The starting design was a helical minibinder of 78 residues, set against a DUF86 domain-containing protein from candidate-phyla bacteria. All structures and binding effects described here were computed, and none was measured in a laboratory.

Target sequence: MQRGEATIVNREVIEAHLGNIALHVAHLKSLRTRSLVEFSRDWLAFYAAERGIQIAVQNLLDIGAHILADFGDSQWDEYKQIPVELARYGVVPQEYVERAQRMAGMRNLLVHQYTEIDVDQVYEVLKNHLDDFDRFAAYVKAYLDRSPP

Starting design: SRRRREIRAFRQFLKVLKRVRKSASDDDAKLIKPVIDAIKDFLYAAKNGDDDVDEAEAELYALLDTEDFREFERNYDQ

Predicted complex (target, then binder):
């Protein structure tokens, strides 16, 4: 009943967000070949990385919020609660939650405390945490496969 | 603006280079010091919006674009 029309619309929205994540993560991965010093000197690359991370995380959170809207009893007030709720409903595994909460925290810094963010924090995401987006995409695709059109 | 983003980024780069210099070899520290000084000169000129900013920027990029510095930055953290 609820799944028919809402599921079709939700799938299209989710797929658009996944496309945006893939686009920005691919660009971010292209920046990985740089050393910290090379990255830090290139203000255009640094700024592009901040923007790319911000957009990729926002799309991740928007997917989460969209999925959670299908669960009538799901409640959240802050972005960092979205991964917890997703795990509660089996969309992502419990062990993934901390990874997504770290990304929500980074997005909050980029949006609200732009002058406080450290180039080292951005570089850490580039070198060590881009696979968190790939993991999320895989969990979402598996969720969509369990919920056929 | 573009200049504001550039200033912020060079403040971050200055912070990185100061940290890197503290643990660098003597040879690398000699490459880094003039770049630190050029960044400081650029940031000062840019803050004050004076005519020197273009010259300070050109001098900074001349140092950044030397082969010795490009080799240092390419190999850092390898």
């Amino acid at each position: 009943m609820q799944r028919g029309e809402a599921t079709i619309v939700n799938r299209e929205v989710i797929e658009a967000h996944l496309g945006n994540i893939a686009l920005h993560v691919a660009h971010l991965k292209s920046l990985r070949t740089r050393s910290l010093v090379e990255f830090s000197r290139d203000w255009l690359a640094f700024y592009a990385a901040e923007r790319g991370i911000q957009i990729a995380v926002q799309n991740l959170l928007d997917i989460g919020a969209h999925i959670l809207a299908d669960f009538g009893d799901s409640q959240w007030d802050e972005y960092k609660q979205i991964p917890v709720e997703l795990a509660r409903y089996g969309v992502v595994p419990q062990e993934y939650v901390e990874r997504a909460q770290r990304m929500a925290g980074m997005r909050n810094l980029l949006v609200h405390q732009y002058t406080e963010i450290d180039v080292d924090q951005v570089y850490e995401v580039l070198k060590n945490h881009l696979d968190d987006f790939d993991r999320f995409a895989a969990y979402v695709k598996a969720y969509l496969d369990r919920s056929p059109p | 603006s573009r200049r504001r983003r550039e200033i912020r980024a060079f403040r971050q780069f200055l912070k990185v280079l100061k940290r890197v210099r503290k643990s660098a070899s003597d040879d690398d520290a000699k490459l880094i010091k003039p770049v630190i000084d050029a960044i400081k000169d650029f940031l000062y000129a840019a803050k004050n919006g004076d005519d020197d900013v273009d010259e300070a920027e050109a001098e900074l990029y001349a140092l950044l674009d030397t082969e010795d510095f490009r080799e240092f930055e390419r190999n850092y953290d390898q």

Binder helix 1 ran along the target's aromatic Trp43, Phe46, Tyr47 and Tyr114, with salt bridges from binder Arg8 and Arg19 to target Glu50 and Asp120, respectively. Helix 3 met target Arg41, while helix 4 and the following loop covered target Ser35 to Glu38 and also reached Arg41. The design served as the initial baseline, and all mutations were in the binder.

Trial 1 combined p.Phe72Ile and p.Tyr76Phe. Phe72 in helix 4 had rested on target Val37, and Tyr76 in the loop on Leu36 and Val37. The pair came out far behind in the prediction. Phe76 kept both neighbours, but Ile72 made no consistent contact with the target. The missing ring at position 72 was a plausible cause, though neither mutation was isolated.

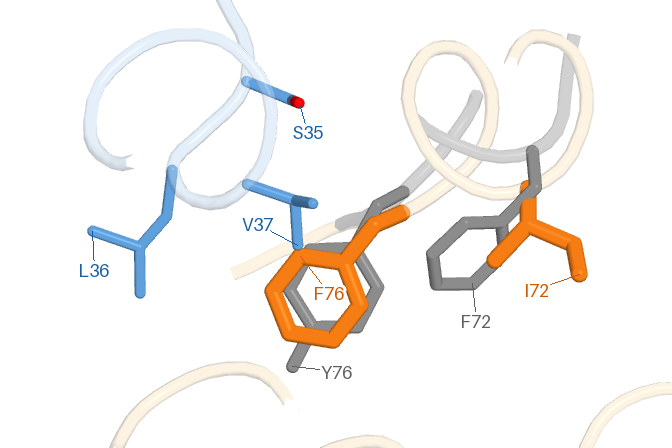
p.Phe72Ile and p.Tyr76Phe near target Ser35, Leu36 and Val37, with old side chains gray, new ones orange and target residues blue. In every panel, a dashed line is a polar contact in that particular model; a bond that most other predictions lack is treated as absent in the text.

Trial 2 made p.Arg5Asn and p.Glu6Arg in helix 1. Both original residues had touched target Trp43, and Arg5 had also lain against Tyr47 and hydrogen-bonded to it. The change was predicted to be deleterious. Both replacements still met Trp43, but Asn5 lost Tyr47 and binder Arg2 left Trp43. Asparagine may have been too short to span the two rings.

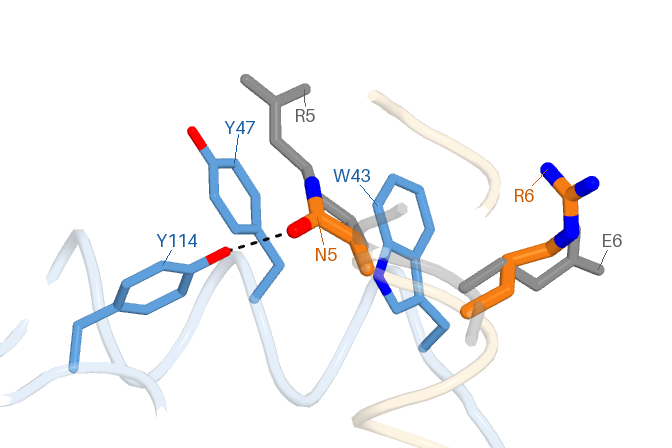
p.Arg5Asn and p.Glu6Arg beside target Trp43, Tyr47 and Tyr114.

In trial 3, p.Phe72Leu alone replaced the ring lying on target Val37. The prediction put it far behind the baseline. Leu72 had no lasting target contact, and binder Glu73 came away from target Glu38, suggesting that hydrophobicity alone was insufficient here.

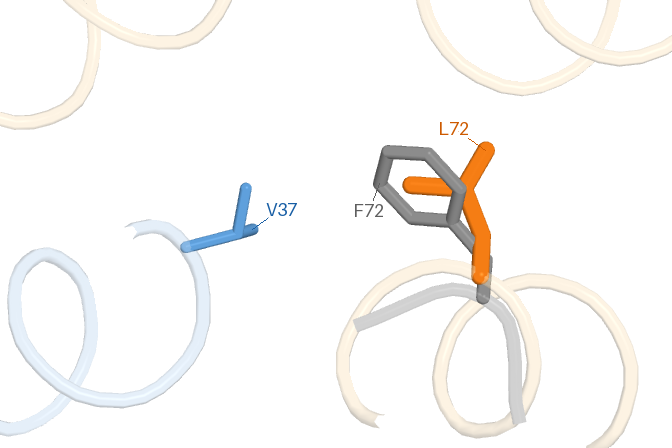
p.Phe72Leu next to target Val37.

Trial 4 paired p.Phe72Tyr, at the same Val37 contact, with p.Glu73Asp. Glu73 had touched target Val37, Glu38 and Arg41, forming a salt bridge to Arg41 and a backbone hydrogen bond to Ser35. The pair was predicted to be strongly deleterious. Both new residues kept these interactions, although binder Leu64 stopped packing against Arg41. The contacts did little to explain so large a loss.

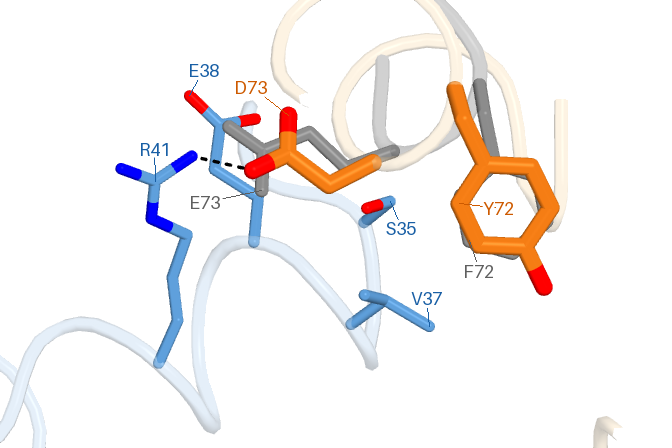
p.Phe72Tyr and p.Glu73Asp with target Ser35, Val37, Glu38 and Arg41.

Trial 5 introduced p.Val20Met and p.Glu73Ile. Val20 in helix 1 had only grazed target Val37, whereas Glu73 had linked Ser35 and Arg41. This variant fell far behind in the prediction and could not be placed reliably on the target. Isoleucine's inability to form a salt bridge may have contributed, as may the larger methionine.

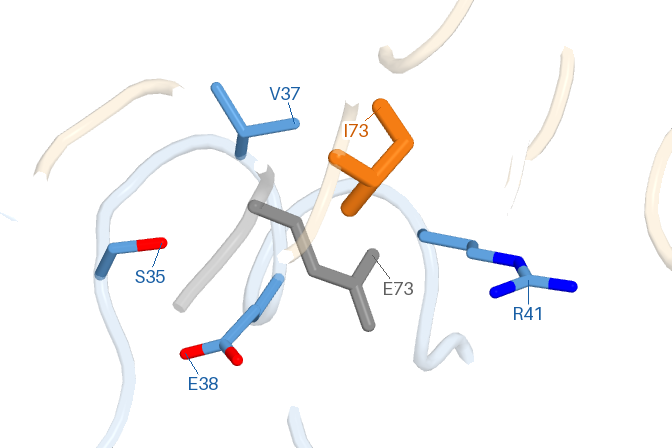
p.Glu73Ile with target Ser35, Val37, Glu38 and Arg41.

Trial 6 tested p.Glu6Gln, where the helix 1 glutamate had leaned on target Trp43. It came out ahead in the prediction and became the baseline. Gln6 stayed on Trp43, binder Ala9 gained target Phe46 and binder Phe69 gained target Val37, while binder Val16 left target Ser40. A neutral amide of similar length probably suited the indole surface better than a carboxylate, which is costly to shield from water.

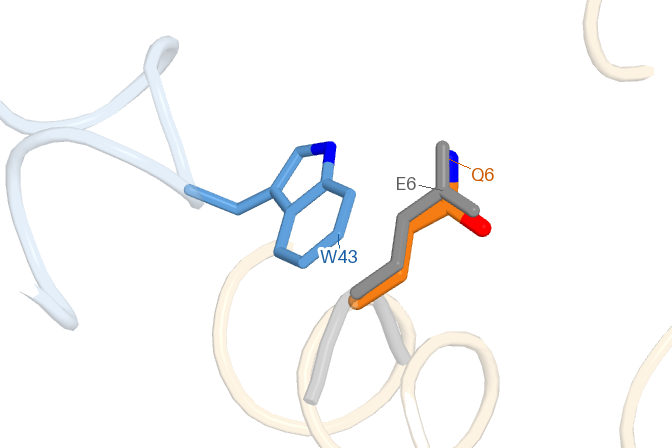
p.Glu6Gln beside target Trp43.

Trial 7, on the Gln6 background, made p.Arg70His in helix 4. Arg70 had held its positive charge near that of target Arg41. The predicted effect was strongly deleterious. His70 only brushed Arg41, and binder Phe69 lost target Val37. Any relief of repulsion was apparently outweighed, for reasons the contacts left unclear.

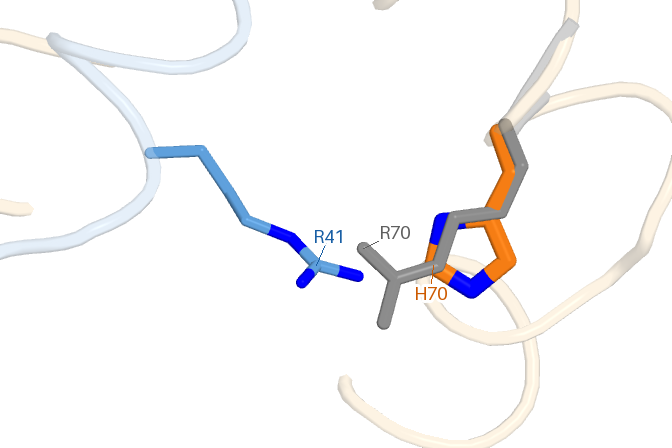
p.Arg70His near target Arg41.

In trial 8, p.Phe72Asp put a carboxylate in place of the ring on target Val37. It came out far behind in the prediction, and no dependable binding arrangement emerged. A short, charged side chain was probably a poor partner for the nonpolar valine.

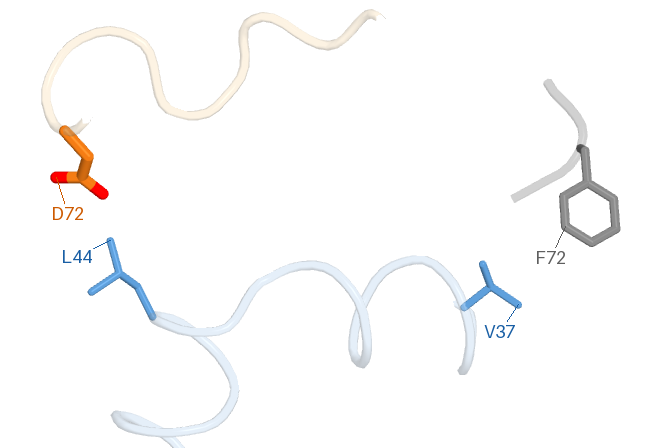
p.Phe72Asp overlaid on the baseline pose, with target Val37 and Leu44.

Trial 9 combined p.Leu63Ala and p.Leu64Ser in helix 3. Leu63 had had no regular target partner, while Leu64 had lain against Arg41 and hydrogen-bonded to it through the backbone. The pair was predicted to be neutral and was not carried forward. Ser64 still touched Arg41 without that hydrogen bond, and binder Asp65 lost its salt bridge to the same arginine. Neither leucine's bulk seemed essential.

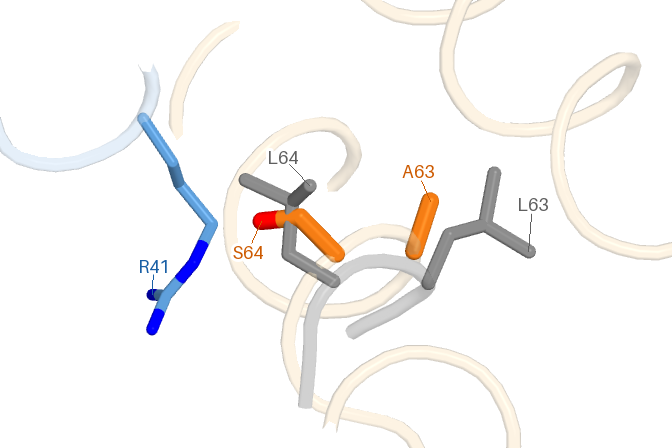
p.Leu63Ala and p.Leu64Ser with target Arg41.

Trial 10 used p.Glu73Ala to trim the side chain that had contacted target Val37 and Glu38 and paired with Arg41. The mutation was predicted to be highly deleterious. The binder's placement became uncertain, so new contacts could not be assigned. The result was consistent with the glutamate helping to anchor helix 4.

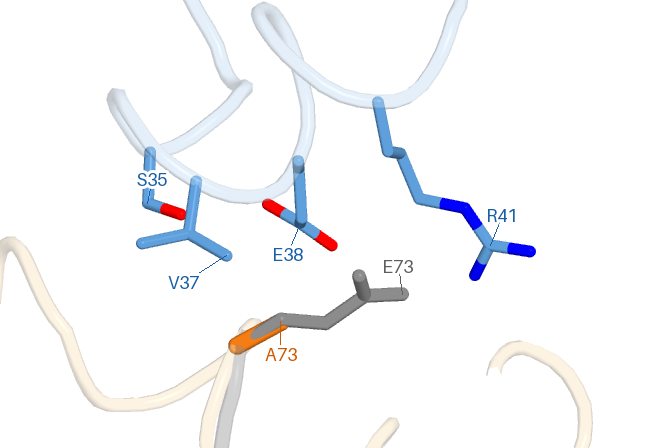
p.Glu73Ala overlaid on the baseline pose, with target Ser35, Val37, Glu38 and Arg41.

Trial 11, p.Phe13Tyr, added a hydroxyl to the helix 1 ring seated against target Val37, Ser40 and Arg41. In the prediction it trailed the baseline by a wide margin. Tyr13 kept those neighbours, but binder Gln6 lost target Trp43, Ala9 lost Phe46, and Leu64 lost its backbone hydrogen bond to Arg41. Making room for the hydroxyl may have shifted the binder.

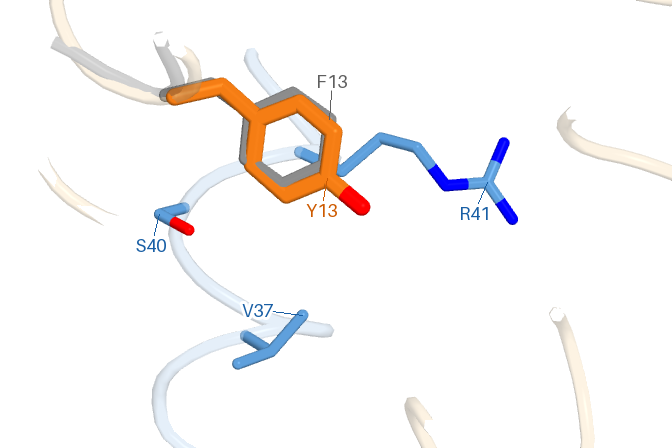
p.Phe13Tyr among target Val37, Ser40 and Arg41.

Trial 12 made p.Glu73Asp by itself, shortening the acidic partner of target Arg41 by one methylene. It came out far behind in the prediction. Asp73 retained the salt bridge and the backbone hydrogen bond to Ser35, but packing was lost between binder Leu64 and target Arg41 and between binder Phe69 and target Val37. Charge was apparently not enough, and the shorter reach may have strained the surrounding fit.

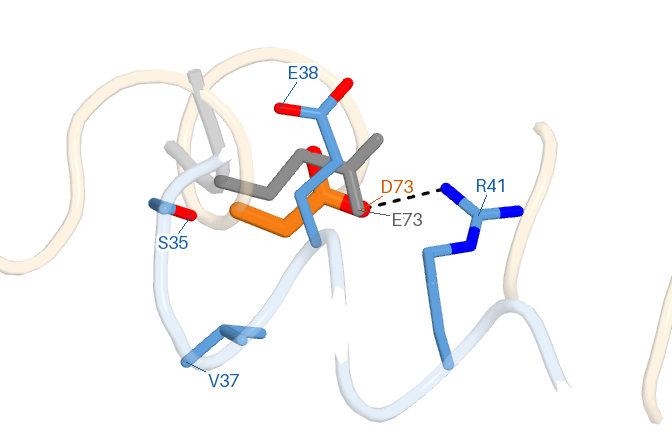
p.Glu73Asp with target Ser35, Val37, Glu38 and Arg41.

Trial 13 joined p.Gln6Leu, at the contact with target Trp43, to p.Val20Ser, at the fringe of target Val37. Together they were predicted to be strongly deleterious. Neither new residue held on to the target, binder Arg2 also left Trp43, and binder Asp65 lost its salt bridge to target Arg41. Branched leucine may have fitted the indole poorly, or serine may have weakened helix 1.

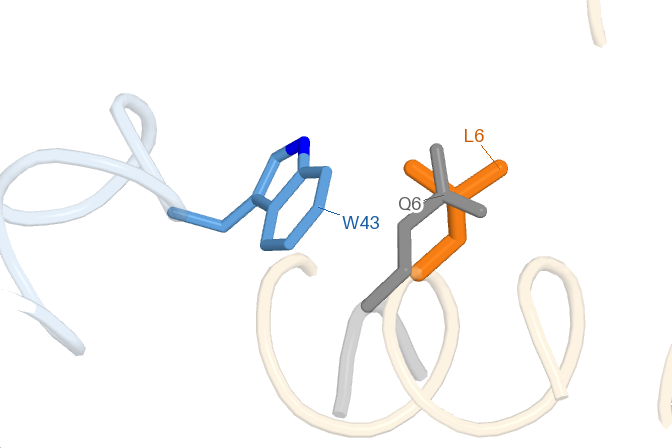
p.Gln6Leu beside target Trp43.

In trial 14, p.Arg5Phe replaced the arginine lying across target Trp43 and Tyr47. The prediction was about level with the baseline, so Arg5 stayed. Phe5 kept both rings and additionally reached target Phe46 and Glu50. A large side chain of either kind seemed able to cover this patch, and the wider contact brought no predicted gain.

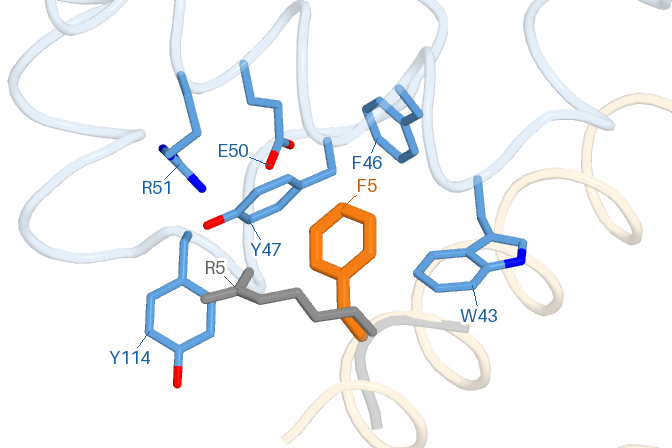
p.Arg5Phe with target residues including Trp43, Phe46, Tyr47 and Glu50.

Trial 15 made p.Arg5Gly and p.Tyr76Glu. Arg5 had covered target Trp43 and Tyr47, and Tyr76 had covered Leu36 and Val37. The variant came out behind in the prediction. Gly5 offered only a backbone hydrogen bond to Tyr47, Glu76 touched only Val37, and binder Arg8 stopped packing against target Tyr114. Reduced coverage of either nonpolar patch could have been responsible.

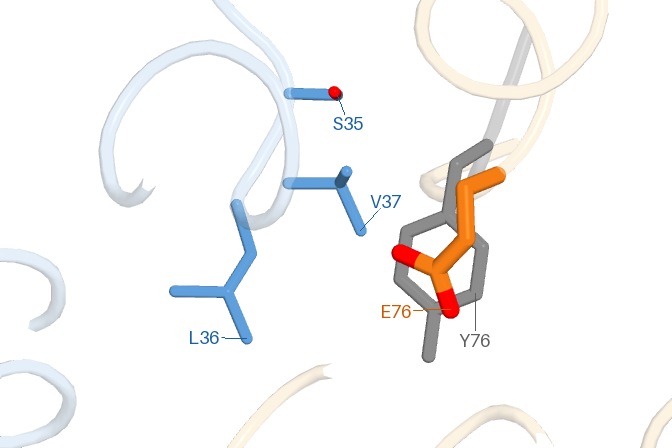
p.Tyr76Glu near target Ser35, Leu36 and Val37.

Trial 16 combined p.Ala9Gly and p.Leu64Ser. Ala9 in helix 1 had sat against target Trp43 and Phe46, and Leu64 against Arg41. The pair was predicted to be beneficial and became the baseline. Gly9 only skimmed target Ser40, Trp43 and Phe46, while Ser64 kept the backbone hydrogen bond to Arg41 and also bonded through its side chain. Binder Val16 and Arg74 picked up target Ser40 and Glu38, respectively. Removing the methyl may have let helix 1 settle, and the hydroxyl may have suited Arg41. Ser64 had also been part of a neutral pair, however, and neither mutation was tested alone.

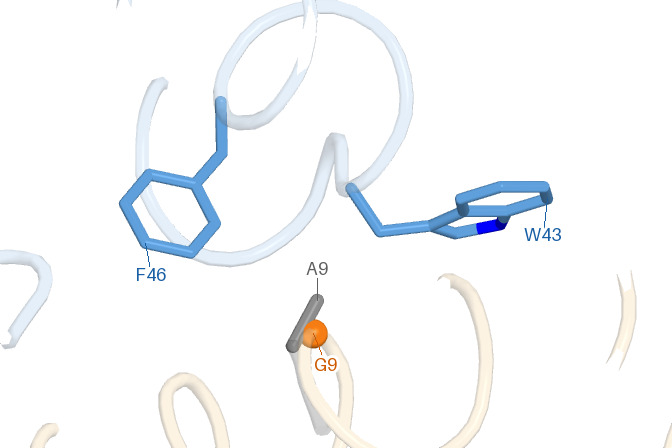
p.Ala9Gly beside target Trp43 and Phe46.

The best design overall carried p.Glu6Gln, p.Ala9Gly and p.Leu64Ser. It came out far ahead of the start in the prediction, with a confidently modelled interface.

Final design: SRRRRQIRGFRQFLKVLKRVRKSASDDDAKLIKPVIDAIKDFLYAAKNGDDDVDEAEAELYALSDTEDFREFERNYDQ

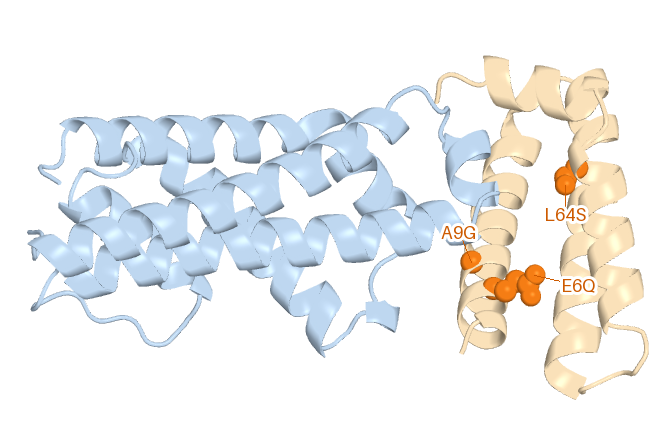
The final complex, with the target pale blue, the binder pale orange and the side chains changed from the start as orange spheres.

The predictions favored a binder that covered the target's aromatic patch with helix 1, using a large side chain at position 5 (arginine or phenylalanine) and glutamine at 6. Glycine at 9 was favored together with serine at 64, a hydrogen-bond partner for target Arg41. Binder Arg8, Lys15 and Arg19 paired with target Glu50, Asp118 and Asp120, respectively, and binder Gln12 bonded to the backbone of target Val119, though these positions were never varied.

Around target Val37 and Arg41, the predictions favored phenylalanine at binder positions 13 and 72, arginine at 70 and the full reach of glutamate at 73. Phe72 was not a steady target contact in the final model, so it may also have served to support the binder's own fold. Tyr76 stayed on Val37 and was only ever changed alongside another position. The predicted changes to avoid were a ring hydroxyl at 13, histidine at 70, aliphatic or acidic residues at 72, a shorter side chain at 73 and, less certainly, small residues at 5.